# Fitting a minibinder to a MarR-type domain

The binder covers a patch of helices, loops and strand on an HTH marR-type domain-containing protein from Spartinivicinus. Hydrophobic side chains lie among acidic ones on the helical part, with histidines and arginines around it.

Target sequence: MSDLKTDSLTSALQVFRDIDPSLTIDQLIVLLTLGKEGPLRSADIKQKLNLSHHNFADVIEPLFNGHTIRKQSNASFIESGTYADDHRQRVVYVNDDGMKVLKTALSHLS

Starting design, a 90-residue minibinder: MQKIYVEIPKEDEKELLELLKKIEGQEFIAEVLESGDFDFYFHYINGVGTGLAIENGKLYFYLSIQPENEENEELQKLYKFLEKIKKRLQ

Co-folded model of the target and the binder:
Amino acid sequence: MSDLKTDSLTSALQVFRDIDPSLTIDQLIVLLTLGKEGPLRSADIKQKLNLSHHNFADVIEPLFNGHTIRKQSNASFIESGTYADDHRQRVVYVNDDGMKVLKTALSHLS
Amino acid sequence: MQKIYVEIPKEDEKELLELLKKIEGQEFIAEVLESGDFDFYFHYINGVGTGLAIENGKLYFYLSIQPENEENEELQKLYKFLEKIKKRLQ
Repeated sequence: MSDLKTDSLTSALQVFRDIDPSLTIDQLIVLLTLGKEGPLRSADIKQKLNLSHHNFADVIEPLFNGHTIRKQSNASFIESGTYADDHRQRVVYVNDDGMKVLKTALSHLS
Repeated sequence: MQKIYVEIPKEDEKELLELLKKIEGQEFIAEVLESGDFDFYFHYINGVGTGLAIENGKLYFYLSIQPENEENEELQKLYKFLEKIKKRLQ
């Protein structure tokens, strides 16, 4: 137990909660995965999280701008882009605001 | 918010494609559908989510429309088209 970083992890999670208390664990894992690996195709994200076709949209859509249950949040953490100028090879990546949040949260884990 | 996930029978694929081509921002999924080269594809832009999936050799289509886009006539035509298919298959 002495090697656990419980206080550090709690502080990191509180950063996410302060930004958007409706974020789910799956959504946090998506953000962390994209932050670590960079841009990924939607199919790659779905495979990495082992999500059903049904559940994928519910996980990823709230991370894009333009939706919130409370309608008070303008937060957008991820965006879409193209890979190698092929519009059929679209990727999802963490945007600048999302990276700031990730960096702030991860700073607690030093 | 409107959400629907439904199997698309082969006979309905042409009308699905035609409806998608009329919707600004959905040209990419229309091109993916025409290509036939996908197992799973998902696209989200400006409060509209669209997806294609192959499961057990069957084509499925996903559509979500956030409240700010519910006034879009072409999106509503697509949503009602999908609803009709879903009811027919029940």

The binder's strands lie across the target helix bearing Phe56, Ile60 and Glu61, while its second helix meets target His87, Arg88 and Arg90. All structures and binding effects here are computed predictions, not laboratory measurements. Each design makes one or more swaps in the incumbent, the best design so far, and is compared with it.

## 1. Tyr5Phe/Glu55Gln/Gln66Glu

In the binder, first-strand Tyr5 rests on target His54, third-strand Glu55 on target His53, and loop residue Gln66 on target His67. The design is predicted to bind far worse. It has no reliable docked position, and no single swap can be blamed.

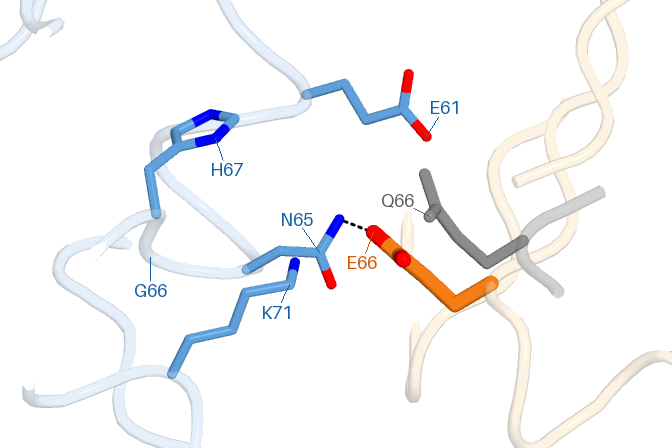
Binder Gln66Glu, with the old side chain gray, the new one orange, and target Glu61, Asn65, His67 and Lys71 blue. Each close-up shows one of several predicted models, with close polar atoms joined by dashes; a bond that most other predictions lack is treated as absent in the text.

## 2. Lys3Gln

Lys3, on the binder's first strand, forms a salt bridge with target Asp58. The swap is predicted to impair binding severely, leaving the binder's placement uncertain. Glutamine is polar but neutral, so the lost charge pairing is the likely cause.

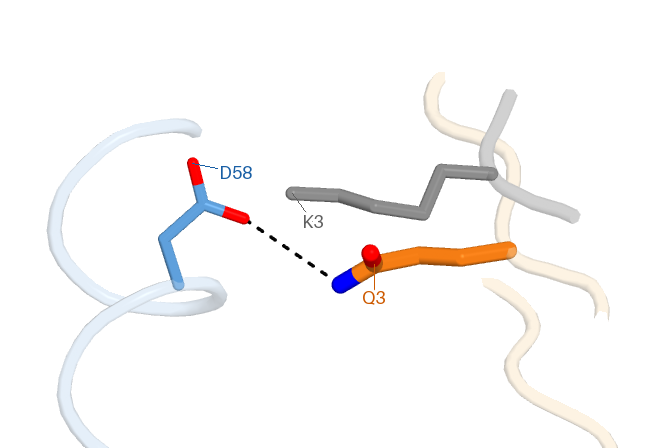
Binder Lys3Gln beside target Asp58.

## 3. Ser35Lys/Ala53Lys

The binder's Ser35, in the second helix, grazes target Arg88, and its third-strand Ala53 sits against target His53. This design comes out far behind in the prediction, with no dependable complex. Lysine might repel the arginine or crowd the histidine, but the two effects cannot be separated.

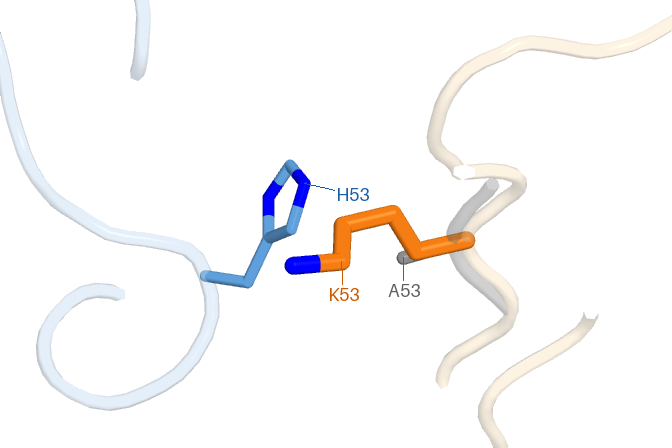
Binder Ala53Lys near target His53, with the variant laid onto the incumbent's pose.

## 4. Tyr5Gly/Phe28Tyr

Binder Tyr5 touches target His54, while Phe28, in the binder's second helix, lies against target His87 and Arg90. The pair is expected to hurt binding. The binder shifts: its Gly5 makes no lasting contact, its Tyr28 keeps only target His87, and its Glu31 loses a hydrogen bond to that histidine. New salt bridges to target Glu61 and Arg88 apparently do not compensate. Glycine may loosen the strand, though its effect is not isolated.

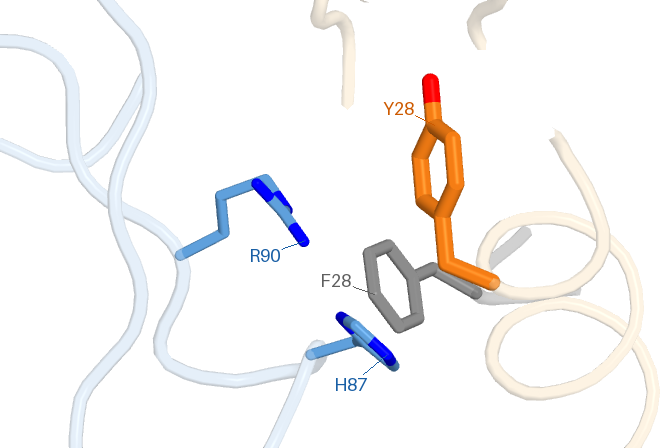
Binder Phe28Tyr with target His87 and Arg90.

## 5. Glu31Met/Gly49Val

Glu31, in the binder's second helix, hydrogen-bonds to target His87, and Gly49, in its third strand, brushes target Glu61. Predicted binding is far worse, and no trustworthy arrangement emerges. Methionine cannot reproduce the carboxylate's hydrogen bond and valine adds bulk, so either could be responsible.

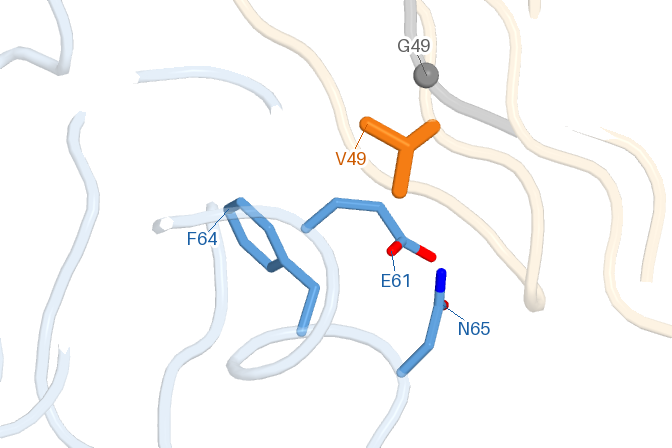
Binder Gly49Val with target Glu61, Phe64 and Asn65.

## 6. Phe28Ser

This swap removes the binder ring that lies against target His87 and Arg90. Predicted binding is essentially unchanged, and the incumbent stays. The serine still touches target Arg90, suggesting that a large aromatic group is dispensable here.

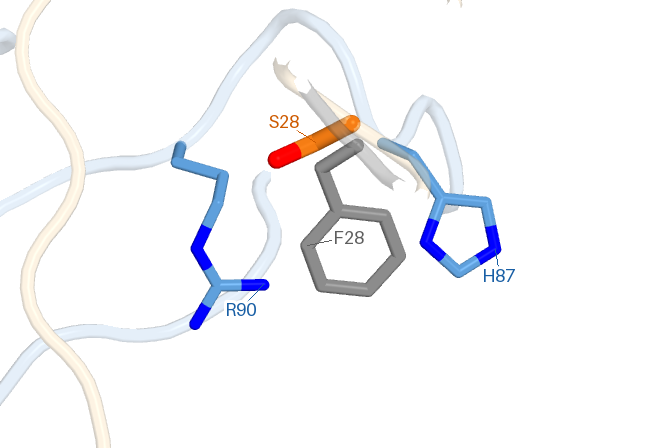
Binder Phe28Ser with target His87 and Arg90.

## 7. Tyr5Val/Phe28Gln

Binder Tyr5 meets target His54, and binder Phe28 meets target His87 and Arg90. Replacing both is predicted to impair binding greatly. With no credible docked structure, there are no contacts to explain the result or divide it between the swaps.

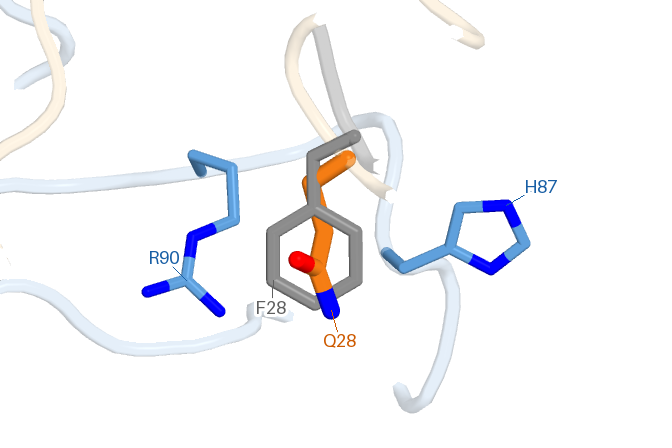
Binder Phe28Gln with target His87 and Arg90.

## 8. Glu31Met/Phe42Leu

Binder Glu31 hydrogen-bonds to target His87. Phe42, on the binder's second strand, nestles among target Phe56, Ala57, Ile60 and Glu61, and its backbone bonds to target Ser42. The design comes out far behind in the prediction and cannot be placed reliably. Leucine may underfill the ring's site, but Glu31Met also appears in design 5 and could account for both losses.

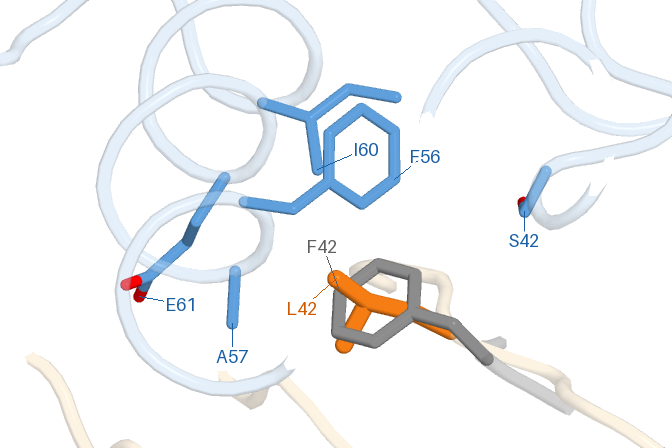
Binder Phe42Leu among target Ser42, Phe56, Ala57, Ile60 and Glu61.

## 9. Tyr44Phe

Tyr44, also on the binder's second strand, leans on target Glu61 and Phe64. Removing its hydroxyl is expected to hurt binding badly, and the docking becomes uncertain. The hydroxyl may suit these partly polar surroundings, but the incumbent's contacts show no hydrogen bond that would explain so large an effect.

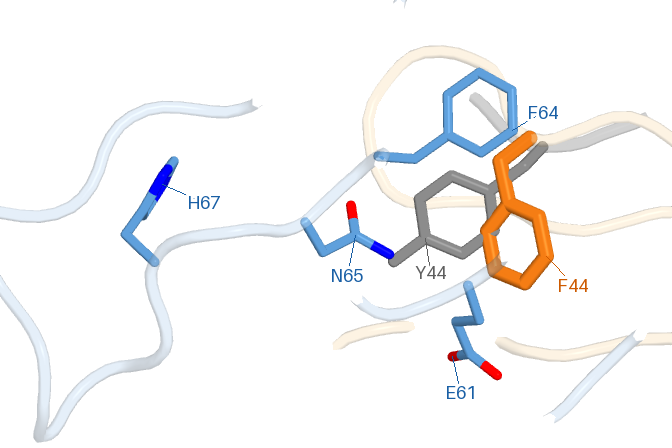
Binder Tyr44Phe with target Glu61, Phe64, Asn65 and His67.

## 10. Phe42Glu

The ring of binder Phe42 contacts target Phe56, Ala57, Ile60 and Glu61. With glutamate there, the design is predicted to bind far worse and finds no convincing fit. A carboxylate is probably costly to bury among hydrophobic groups and beside another acid.

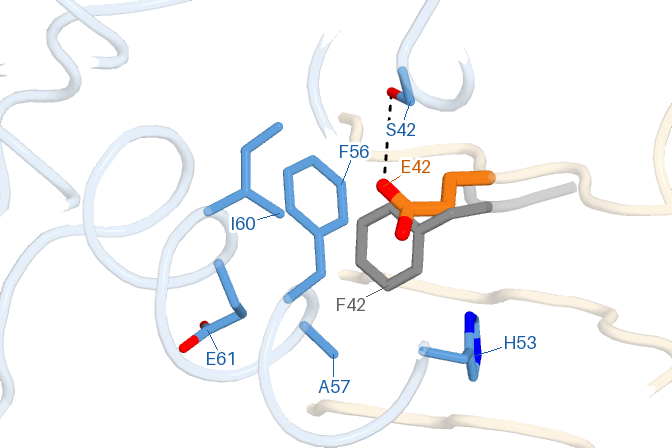
Binder Phe42Glu among target Phe56, Ala57, Ile60 and Glu61.

## 11. Glu24Asp/Phe42Tyr

Glu24 sits in a binder loop without steady target contact, while binder Phe42 occupies the patch running from target Phe56 to Glu61. The pair is predicted to improve binding, and this design replaces the start as the incumbent. Binder Tyr42 keeps the ring's packing and the backbone bond, and adds a hydrogen bond to target Glu61. Since binder Asp24 still makes no steady contact, the tyrosine is the likelier contributor, although neither swap is tested alone.

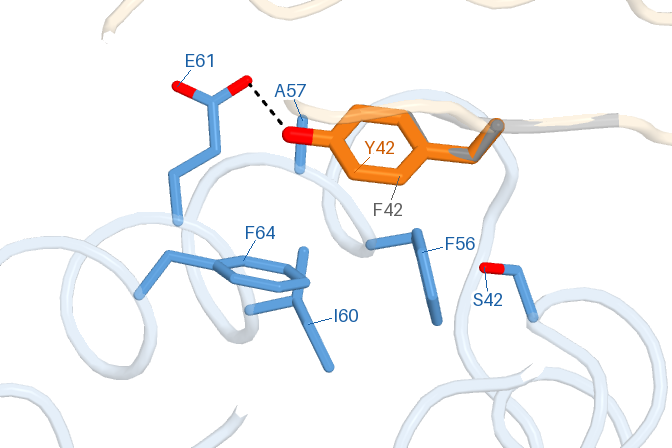
Binder Phe42Tyr among target Ser42, Phe56, Ala57, Ile60, Glu61 and Phe64.

## 12. Tyr41Glu/His43Gln/Tyr44Lys

On the binder's second strand, Tyr41 and His43 rest on target Arg90. Binder Tyr44 now touches target Glu61, Phe64 and Asn65, hydrogen-bonding to the last. The design comes out far behind in the prediction. Binder Glu41 loses contact, Gln43 only skims target Ser80 and Arg90, and binder Lys44 touches target Phe64 and forms a salt bridge with Glu61. That bridge seems a poor trade for the packing of the removed rings.

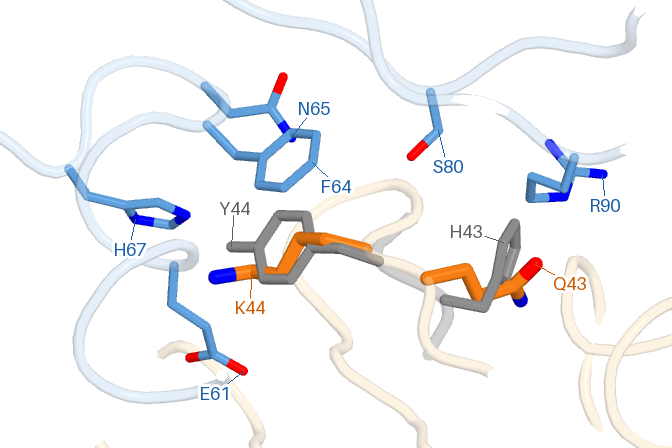
Binder Tyr44Lys and His43Gln with target Glu61, Phe64, Asn65, Ser80 and Arg90.

## 13. His43Asp

Binder His43 lies against target Arg90. The swap is expected to help binding and is carried forward. The aspartate keeps that contact, forms a salt bridge with the arginine and hydrogen-bonds to target Ser80. Binder Ile45 also reaches the arginine, while binder Tyr44 loses its hydrogen bond to target Asn65. A short acid probably wins by matching the arginine's charge, which the glutamine in design 12 cannot do.

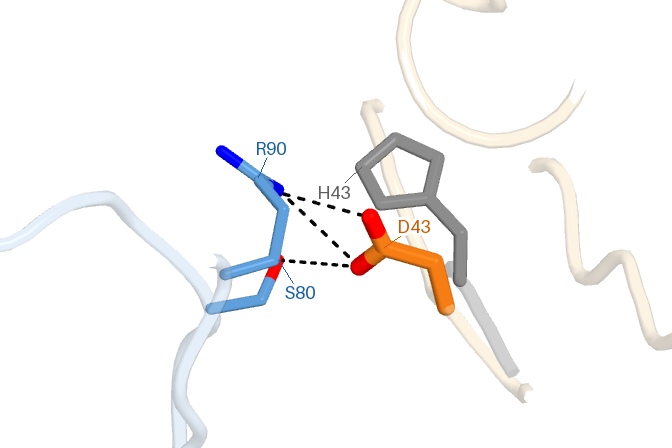
Binder His43Asp with target Ser80 and Arg90.

## 14. Tyr5Ala/Phe40Gln

Binder Tyr5 now only grazes target His53, whereas Phe40, on the binder's second strand, spans target Ser42, Ala43, Lys46, His53 and Phe56. The design is predicted to bind far worse. Binder Ala5 has no stable contact. Binder Gln40 hydrogen-bonds to target Ser42 and the Ala43 backbone but gives up target His53 and Phe56. These polar bonds seem unable to replace broad aromatic packing, though the alanine may share the blame.

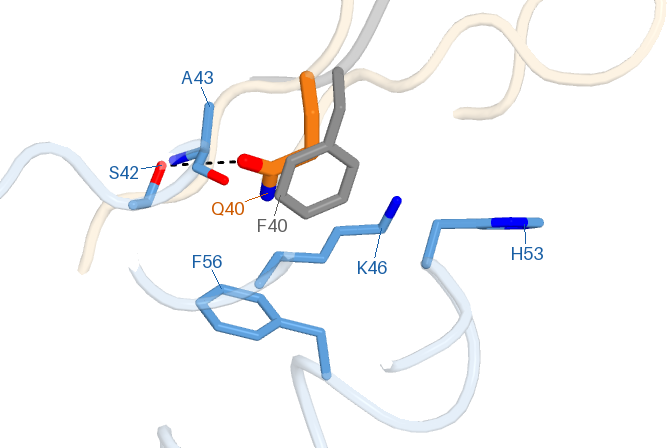
Binder Phe40Gln among target Ser42, Ala43, Lys46, His53 and Phe56.

## 15. Tyr5Leu/Phe28Ser/Tyr41Phe

In the incumbent, Tyr5 and Tyr41 lightly touch target His53 and Arg90, respectively, and binder Phe28 covers target Thr82, Arg88 and Arg90. The design comes out ahead in the prediction and becomes the incumbent. Binder Leu5 settles against target His54, and binder Phe41 against target Arg90. Binder Ser28 stays on that arginine and hydrogen-bonds to the backbone of target His87, while binder Glu31 regains its bond to that histidine. Phe28Ser alone makes little difference in design 6, so the gain may depend on its companions or on the swaps adopted since.

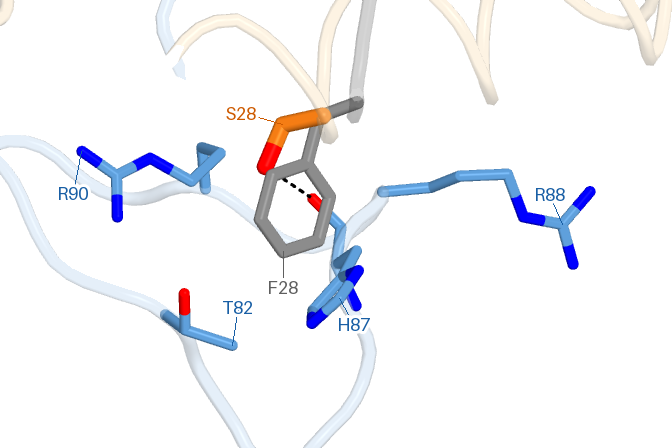
Binder Phe28Ser with target Thr82, His87, Arg88 and Arg90.

## 16. Ser28Asp/Tyr44Phe

Binder Ser28 bonds to the target's His87 backbone and touches its Arg90. Binder Tyr44 lies on target Glu61, Phe64 and Asn65, with a backbone hydrogen bond to target Ser80. The pair is predicted to impair binding and is not kept. Binder Asp28 gains a salt bridge with target Arg90, but the hydrogen bonds to target His87 disappear. Binder Phe44 keeps the packing without the bond to target Ser80. Design 9 makes the missing hydroxyl a suspect, though the aspartate may also contribute.

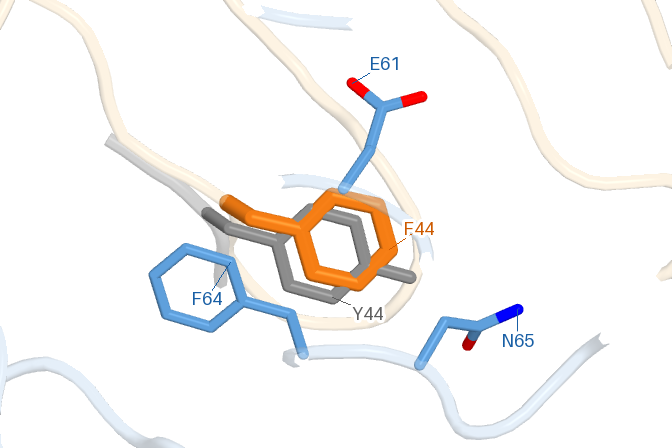
Binder Tyr44Phe with target Glu61, Phe64 and Asn65.

## The final design

Design 15 is the best overall and is predicted to bind far better than the start. It carries Tyr5Leu/Glu24Asp/Phe28Ser/Tyr41Phe/Phe42Tyr/His43Asp.

Final sequence: MQKILVEIPKEDEKELLELLKKIDGQESIAEVLESGDFDFFYDYINGVGTGLAIENGKLYFYLSIQPENEENEELQKLYKFLEKIKKRLQ

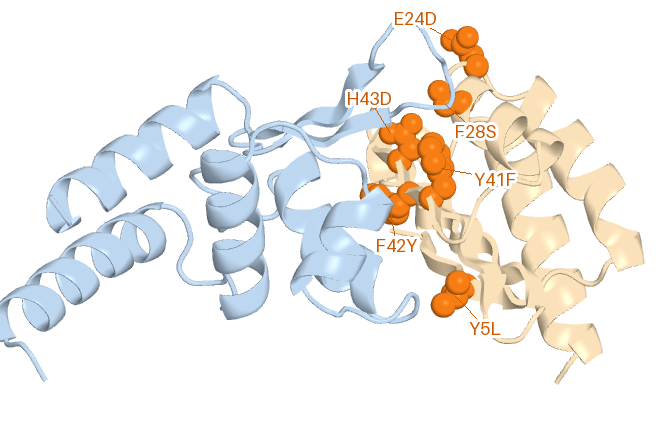
The whole final complex, with the target pale blue, the binder pale orange, and side chains that differ from the start as orange spheres.

## What this target wants

The predictions favor an aromatic second strand in the binder. Its Phe40 and Tyr42 cover the patch around target Phe56, and its Tyr44 rests on target Phe64. Tyrosine appears to suit position 42 because it packs while also bonding to target Glu61, an acid that binder Tyr62 and Ser64 engage too.

Around this core, they favor matched charges: binder Lys3 against target Asp58, and binder Asp43 against target Arg90. Binder Ser28 and Glu31 supply hydrogen bonds to target His87, while the binder's hydrophobic Leu5 and Phe41 meet target His54 and Arg90, though no separate benefit is established for these four.

The predictions argue against neutralizing binder Lys3, removing the hydroxyl from binder Tyr44 or burying an acid at position 42. Designs that trade the rings at binder positions 40 or 44 for flexible polar side chains also come out far behind, even when they gain a hydrogen bond or salt bridge.